# Design review: a minibinder against an archaeal MaoC-like protein

The target was a MaoC-like domain-containing protein from Archaea, and the sequence used may be a single domain of it.

Target sequence: MQFFEDFAAGDTHEFGAYDVTESEVLEFAEQYDPQWFHTDPERAESESMYGGVIASGWHTTAMTMRLLVDGFLGDSAALGAKGVDELRWWKPVYPGDTLVVENEVLETTVETDSRGLVEIRTTTRAERESGEVEKVCSFVSYVMFARRDDDAE

The site consisted largely of loops, bordered by helix and strand residues. The binder was a helical protein of 73 residues.

Starting binder: SRMTAKELIEDFLEKNEGSEDFFNNLAALYVEIASEFSEHGKAFAEFMQKVNKGGLSNEQIYEALKAFAAELQ

The two are predicted to dock like this:
């Protein structure tokens, strides 16, 4: 389990993988972002600049969050996040892509005797079926972690 | 005075080489070309679909776009 003291500026950590499927792209978009290039495969293939449906940027962010939980936050003393800055969607995510995530710790700050704040840059990369790897999403998050209790076991 | 599609693409290439926003700015260029130059819009859409399906890096797209522009009038 990782506590606030286990993080240092410049630390990096990678997590993965997440296989993107067409069915989940369509399902997410129909509920949350029903633009035609996210929901209509035939039209997206024939009429869009993308040549097929792409995941909503919000869906890419959600898949990133799943990787963060599975690879990082789920085995940590995280207390929640204060928010995100600089959310960017750099390139599309396609069905058939495999997502991986890299964290870089930018800064750590003691907030109280019991918690600290870790500023983390998260970058999501998609490996295309062709083998090419592209940056698709990035943001900076502000995550609170519990501090170690020196008397704890 | 209005720039030609070729001139818009060439101006884009000059201003966006190496930019982290290259792809997003390219998407904006596509919308401009498609809205202003209907004949070139179809060709540019086909170019965009090809580079997107090919998984090209921004640098590879830059070189492909340069070749595409060279063949326009």
């Amino acid at each position: 389990m990782q506590f606030f003291e286990d993080f240092a500026a410049g630390d990096t950590h990678e997590f993965g993988a997440y296989d993107v499927t067409e069915s989940e792209v369509l399902e997410f978009a129909e509920q949350y972002d029903p633009q035609w290039f996210h929901t209509d495969p035939e039209r997206a293939e024939s009429e869009s600049m993308y040549g097929g449906v792409i995941a909503s940027g919000w869906h890419t962010t959600a898949m990133t969050m799943r990787l963060l939980v599975d690879g990082f936050l789920g085995d940590s003393a995280a207390l929640g996040a204060k928010g995100v800055d600089e959310l960017r969607w750099w390139k599309p995510v396609y069905p058939g892509d495999t997502l991986v995530v890299e964290n870089e710790v930018l800064e750590t700050t003691v907030e109280t005797d019991s918690r600290g704040l870790v500023e983390i840059r998260t970058t999501t990369r998609a490996e295309r079926e062709s083998g090419e790897v592209e940056k698709v999403c990035s943001f900076v998050s502000y995550v609170m972690f519990a501090r170690r209790d020196d008397d704890a076991e | 005075s209005r720039m030609t599609a070729k001139e818009l693409i060439e101006d884009f290439l000059e201003k966006n080489e190496g930019s982290e926003d290259f792809f997003n700015n390219l998407a904006a260029l596509y919308v401009e070309i498609a809205s202003e130059f209907s004949e070139h819009g179809k060709a540019f859409a086909e170019f965009m679909q090809k580079v997107n399906k090919g998984g090209l890096s921004n640098e590879q797209i830059y070189e492909a776009l340069k070749a595409f522009a060279a063949e326009l009038q």

At the outset, the binder's second and third helices gathered around Met49, in the target loop running from Ser48 to Gly51. The binder also reached a neighbouring stretch of the target, Arg88 to Pro92, which offered positive charges, a tryptophan ring and backbone hydrogen-bonding groups.

Nothing was measured: all structures and effects on binding were computed predictions. Each design was made from, and compared with, the best one so far, called the parent.

## Design 1

The binder received methionine in place of both Phe23 and Asn24, in its second helix. Phe23 had rested against target Lys91 and Pro92, while Asn24 had hydrogen-bonded to the backbone of target Trp89.

The pair was predicted to be harmful and was dropped. The binder could no longer be placed reliably on the target. Losing the ring, the hydrogen bond or both may have been responsible.

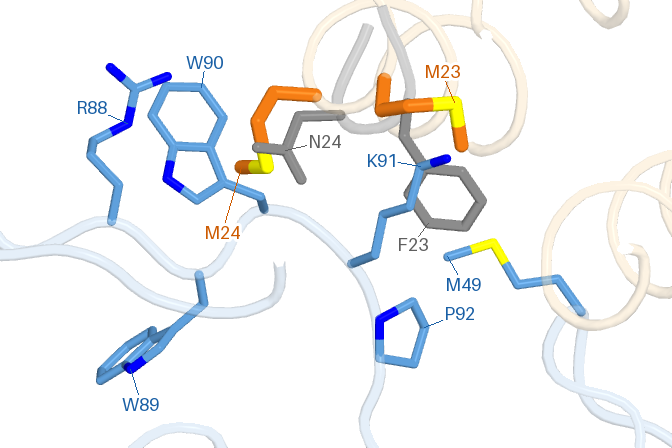
Methionine in place of binder Phe23 and Asn24, with old side chains in gray, new ones in orange, and target Met49 and Arg88 to Pro92 in blue. These views use one predicted model apiece and draw its polar contacts as dashes; the text counts only contacts that most of the models share.

## Design 2

Threonine went in place of Glu20, a binder loop residue that lay against target Trp90.

This substitution was predicted to be harmful, and the parent stayed. No dependable binding arrangement emerged, so the loss of negative charge was only a possible explanation.

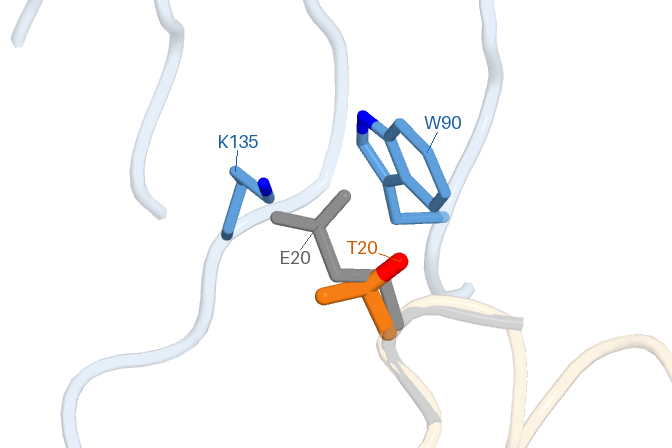
Threonine in place of binder Glu20, overlaid on the parent's pose beside target Trp90 and Lys135.

## Design 3

Proline in place of binder Phe23 changed the residue that met target Lys91 and Pro92.

Predicted to be harmful, it was set aside, and the binder's position on the target was uncertain. Proline lacks both an aromatic ring and a backbone NH, so it may have cost packing while also disturbing the second helix.

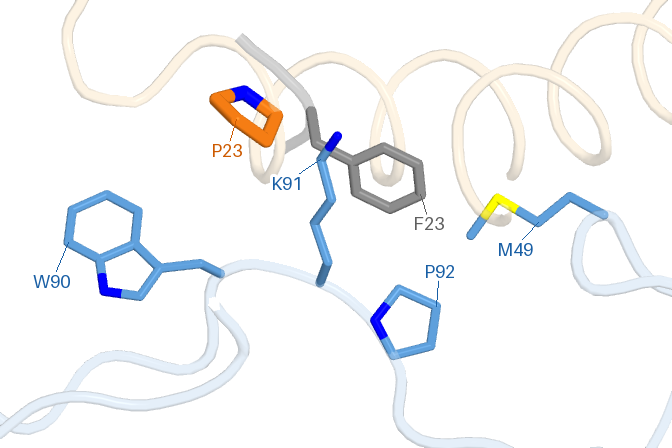
Proline in place of binder Phe23, with target Met49, Trp90, Lys91 and Pro92.

## Design 4

This design had isoleucine in place of Leu56, a binder loop residue whose backbone hydrogen-bonded to target Lys91.

The exchange was predicted to be harmless but brought no advantage, so leucine remained. The bond persisted, and binder Phe23 picked up a contact with target Tyr50. A bond made through the backbone probably depended little on the shape of the side chain.

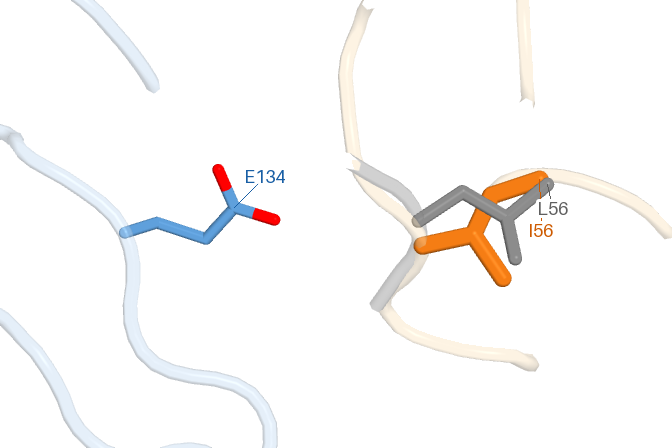
Isoleucine in place of binder Leu56, with target Glu134.

## Design 5

In the binder's second helix, isoleucine was put in place of Tyr30, which had leaned on target Met49.

The substitution was predicted to be harmful and went no further. There was no trustworthy complex to inspect. Aromatic rings often pack well against methionine, and the shorter, branched isoleucine may have been unable to cover the same surface.

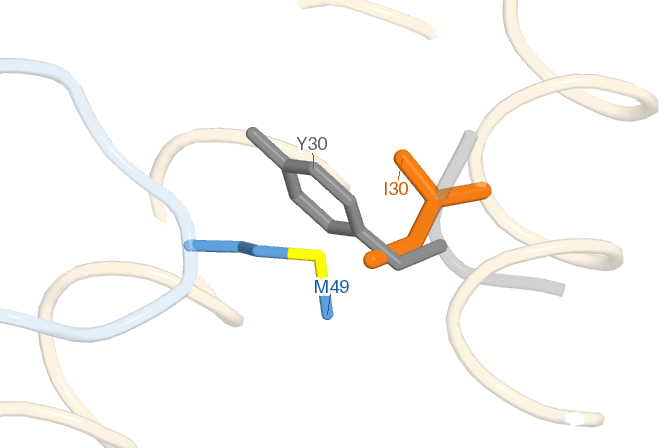
Isoleucine in place of binder Tyr30, with target Met49.

## Design 6

Aspartate in place of binder Glu20 shortened the acidic side chain beside target Trp90 by one carbon.

It was predicted to be harmless, about level with the parent, and was not adopted. Asp20 still touched target Trp90, and binder Asn52 gained a contact with target Tyr50. Set beside the threonine result, this suggested that charge mattered more here than length.

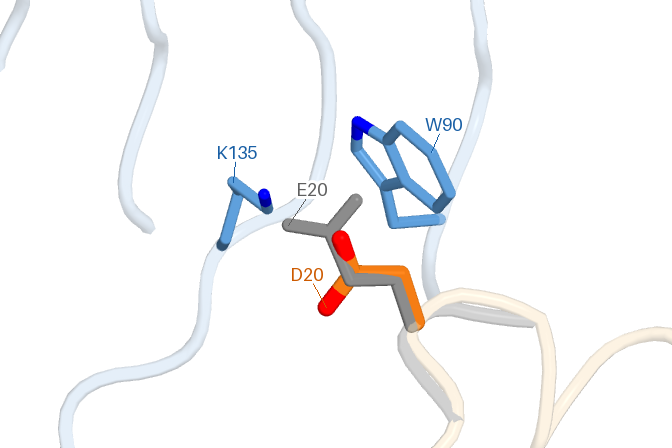
Aspartate in place of binder Glu20, with target Trp90 and Lys135.

## Design 7

The binder's third helix took serine in place of Asn52, which had hydrogen-bonded to the backbone of target Met49.

This was predicted to be helpful, and the design became the parent. Ser52 formed a hydrogen bond with target Tyr94 instead. A smaller polar group may have fitted more comfortably between the target's loops while still finding a partner.

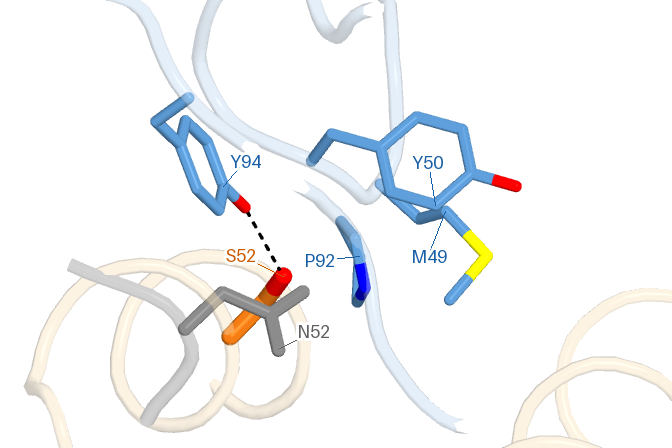
Serine in place of binder Asn52, with target Met49, Tyr50, Pro92 and Tyr94.

## Design 8

Two binder substitutions came together: tyrosine in place of Phe23 and lysine in place of Gln49. In the parent, Phe23 touched target Met49, Lys91 and Pro92. Gln49, in the third helix, hydrogen-bonded to the backbone of target Ser48 and lay against target Met49 and Gly51.

The combination was predicted to be helpful, and both were carried forward. Tyr23 stayed on target Lys91 and Pro92, while Lys49 bonded to the backbone of target Ser46 and still touched target Gly51. Neither kept its packing against target Met49. Lysine's long reach to a backbone carbonyl may have contributed, but the gain could not be assigned to either substitution alone.

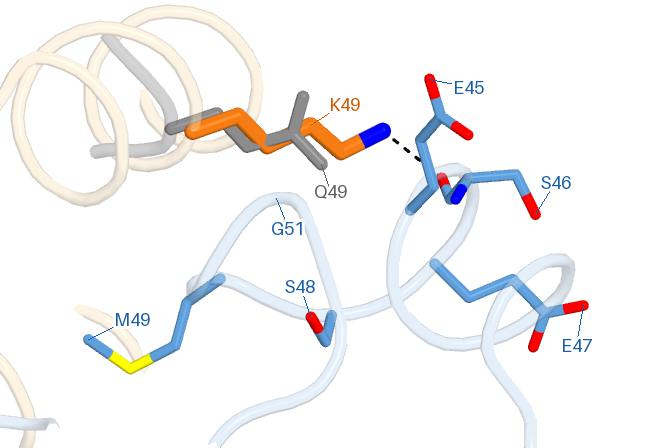
Lysine in place of binder Gln49, with target Glu45 to Met49 and Gly51.

## Design 9

Alanine in place of binder Ser52 removed a hydroxyl group. In the current parent, that serine hydrogen-bonded to the backbone of target Met49 and touched target Tyr50.

The change was predicted to be harmful, so serine stayed. Ala52 merely rested against target Met49. Binder Tyr30 gained a hydrogen bond to the backbone of target Glu47 and a contact with target Ser48, but binder Glu20 lost the salt bridge to target Lys135 that it made in the parent. The new contacts apparently did not make up for the missing polar ones.

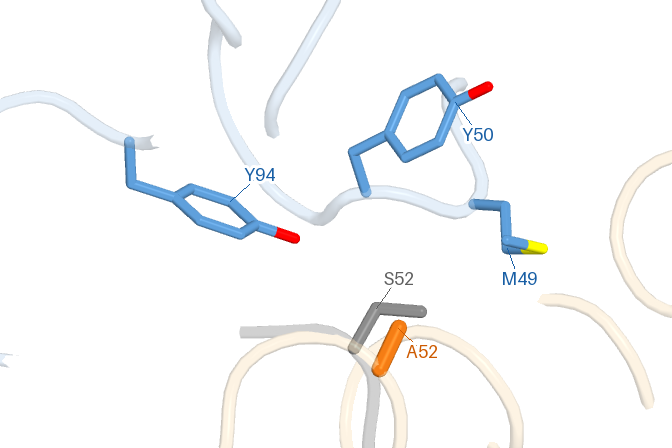
Alanine in place of binder Ser52, with target Met49, Tyr50 and Tyr94.

## Design 10

Leucine was tried in place of Met48, which packed from the binder's third helix against target Met49.

It was predicted to be harmful and was discarded. Leu48 touched the same target residue, so the contacts did not explain the result. The flexible, unbranched methionine may simply have fitted better.

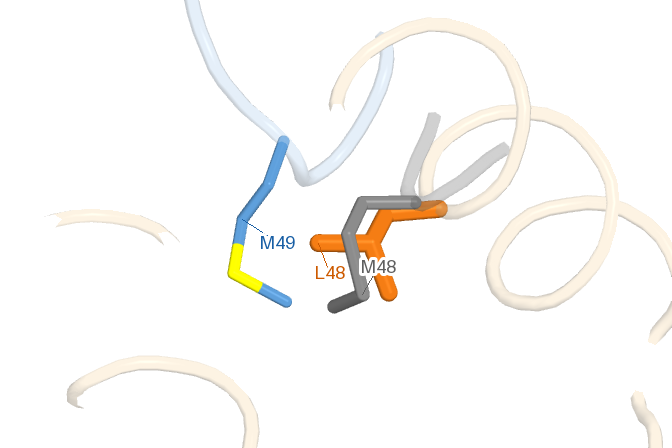
Leucine in place of binder Met48, with target Met49.

## Design 11

This design carried phenylalanine in place of binder Asn24, the hydrogen-bond partner of the target's Trp89 backbone.

The substitution was predicted to be very harmful and was rejected. No convincing placement of the binder remained. A bulky ring cannot replace the amide's hydrogen bond, and it may also have crowded the target loop.

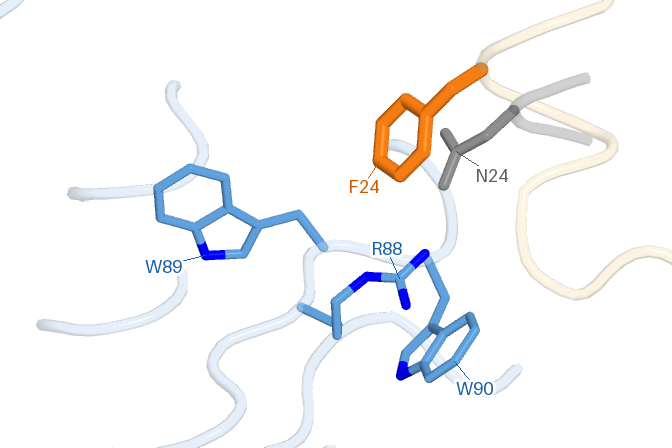
Phenylalanine in place of binder Asn24, with target Arg88, Trp89 and Trp90.

## Design 12

Glutamine in place of Ala27 lengthened a side chain in the binder's second helix that touched target Met49.

Predicted to be helpful, this design became the new parent. Gln27 kept that contact and added a hydrogen bond to target Tyr50, while binder Asn24 gained one to target Arg88. Glutamine probably suited the spot because its carbon stem could lie along the methionine while its amide reached a polar partner.

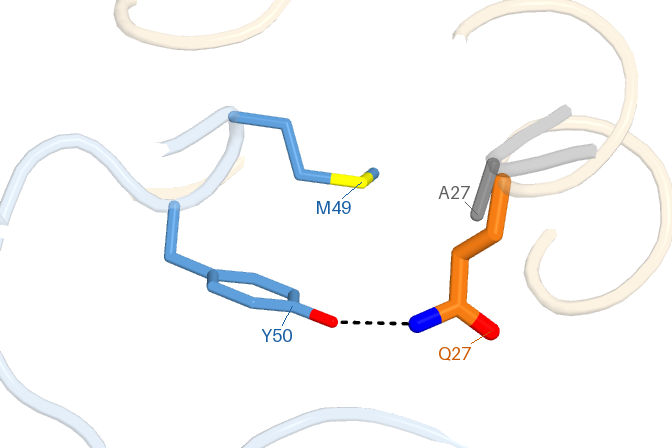
Glutamine in place of binder Ala27, with target Met49 and Tyr50.

## Design 13

The binder's fourth helix received tryptophan in place of Asn58, which had hydrogen-bonded to target Lys91.

The effect was predicted to be severely harmful, and asparagine was retained. Trp58 found no consistent contact with the target, although binder Lys53 now touched target Gly51. The likely cost was trading a well-placed polar partner for bulk that the site could not use.

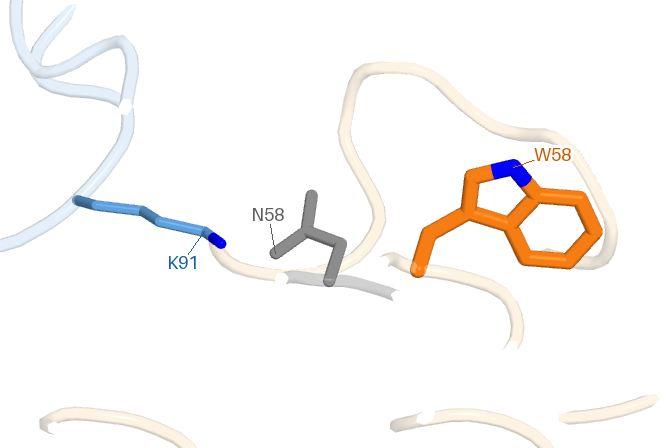
Tryptophan in place of binder Asn58, with target Lys91.

## Design 14

Serine in place of Asp21 was combined with valine in place of Leu56, both in binder loops. Asp21 had formed a salt bridge with target Arg88, and the Leu56 backbone had bonded to target Lys91.

Together they were predicted to be harmless, with no real gain, and the parent was unchanged. Ser21 hydrogen-bonded to target Arg88, and Val56 preserved the backbone bond. Both target residues kept a partner, which may explain the tolerance.

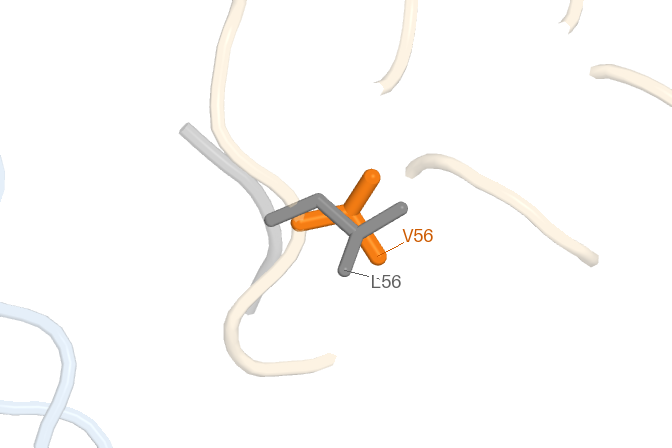
Valine in place of binder Leu56, with no target residue near enough to be drawn.

## Design 15

Methionine went in place of binder Glu20, which in this parent lay against target Trp90 and formed a salt bridge with target Lys135.

This was predicted to be harmful and was not kept. Met20 held the tryptophan contact but lost the salt bridge, and binder Lys53 gained a contact with target Gly51. Packing alone seemed insufficient at position 20.

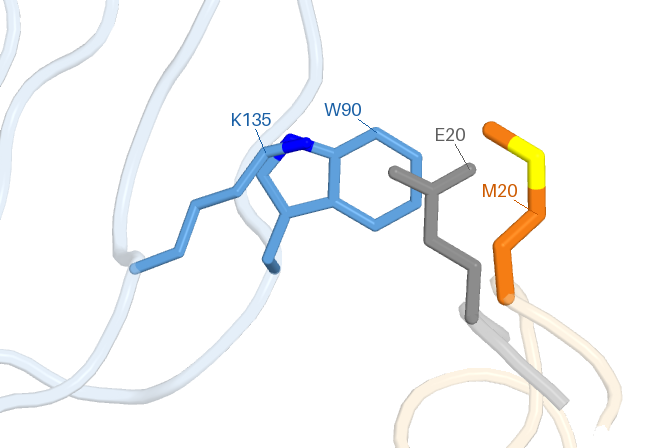
Methionine in place of binder Glu20, with target Trp90 and Lys135.

## Design 16

Arginine in place of binder Glu20 reversed the charge of the residue that touched target Trp90 and paired with target Lys135.

The reversal was predicted to be strongly harmful, so glutamate stayed. Arg20 still met target Trp90, and binder Lys53 again reached target Gly51. However, the salt bridge was gone and the new positive charge sat near target Arg88. Repulsion probably explained why arginine cost more than the neutral replacements had.

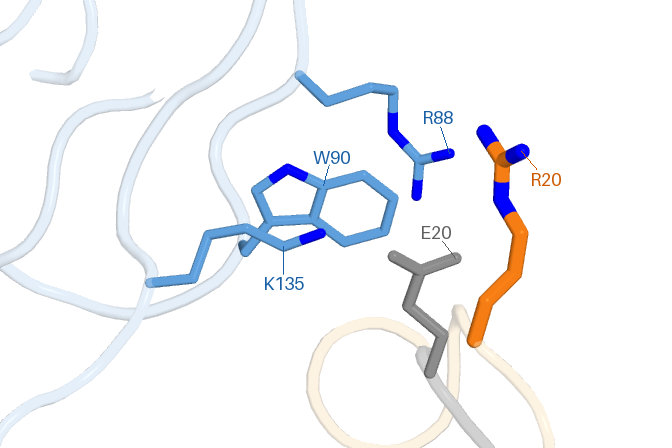
Arginine in place of binder Glu20, with target Arg88, Trp90 and Lys135.

## Design 17

Leucine was put in place of Ala45, a residue in the binder's third helix with no consistent target contact.

The substitution was predicted to be very helpful and was kept. Leu45 packed against target Glu47 and Ser48, and binder Lys49 added packing against target Ser46. The larger side chain probably spanned a gap that alanine had left, widening the interface while remaining well suited to a helix.

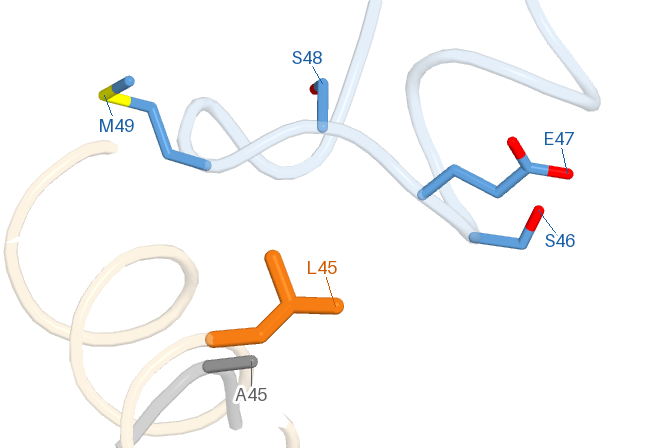
Leucine in place of binder Ala45, with target Ser46, Glu47, Ser48 and Met49.

## The final design

Design 17 was the best overall, with a confidently modelled interface and far better predicted binding than the start. It carried tyrosine in place of Phe23, glutamine in place of Ala27, leucine in place of Ala45, lysine in place of Gln49 and serine in place of Asn52.

Final binder: SRMTAKELIEDFLEKNEGSEDFYNNLQALYVEIASEFSEHGKAFLEFMKKVSKGGLSNEQIYEALKAFAAELQ

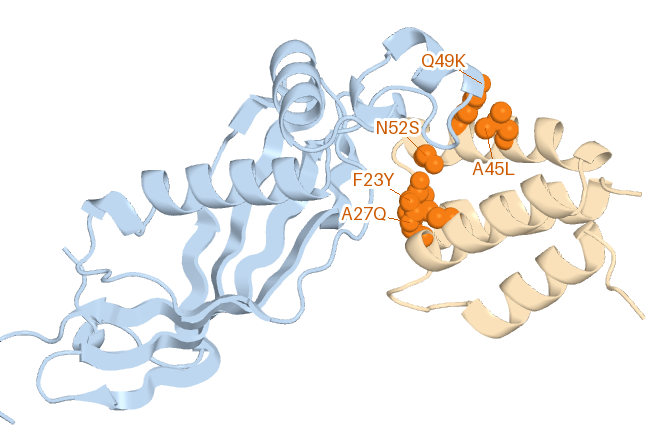
The whole final complex, with the target in pale blue, the binder in pale orange and side chains that differ from the start as orange spheres.

## What this target wants from a binder

The predictions favored surrounding target Met49 with binder Tyr30, Met48 and Gln27, the last also bonding to target Tyr50. Nearby, they favored a small hydrogen-bonding side chain at binder position 52 and a leucine at 45 that reached target Glu47 and Ser48. Binder Lys49 and Lys53 bonded to the target backbone along this stretch in the final model, though neither was tested alone.

Along target Arg88 to Pro92, the predictions favored an aromatic ring at binder position 23, asparagines at 24 and 58, and an acidic residue at 20 within reach of target Lys135. Binder position 56, which bonded through its backbone, accepted other branched hydrophobic residues, and serine at 21 was tolerated alongside valine at 56.

The predictions weighed most heavily against a positive charge at binder position 20 and large aromatic residues at 24 or 58. They also disfavored neutral residues at 20, proline at 23, alanine at 52, and the branched replacements tried for Tyr30 and Met48.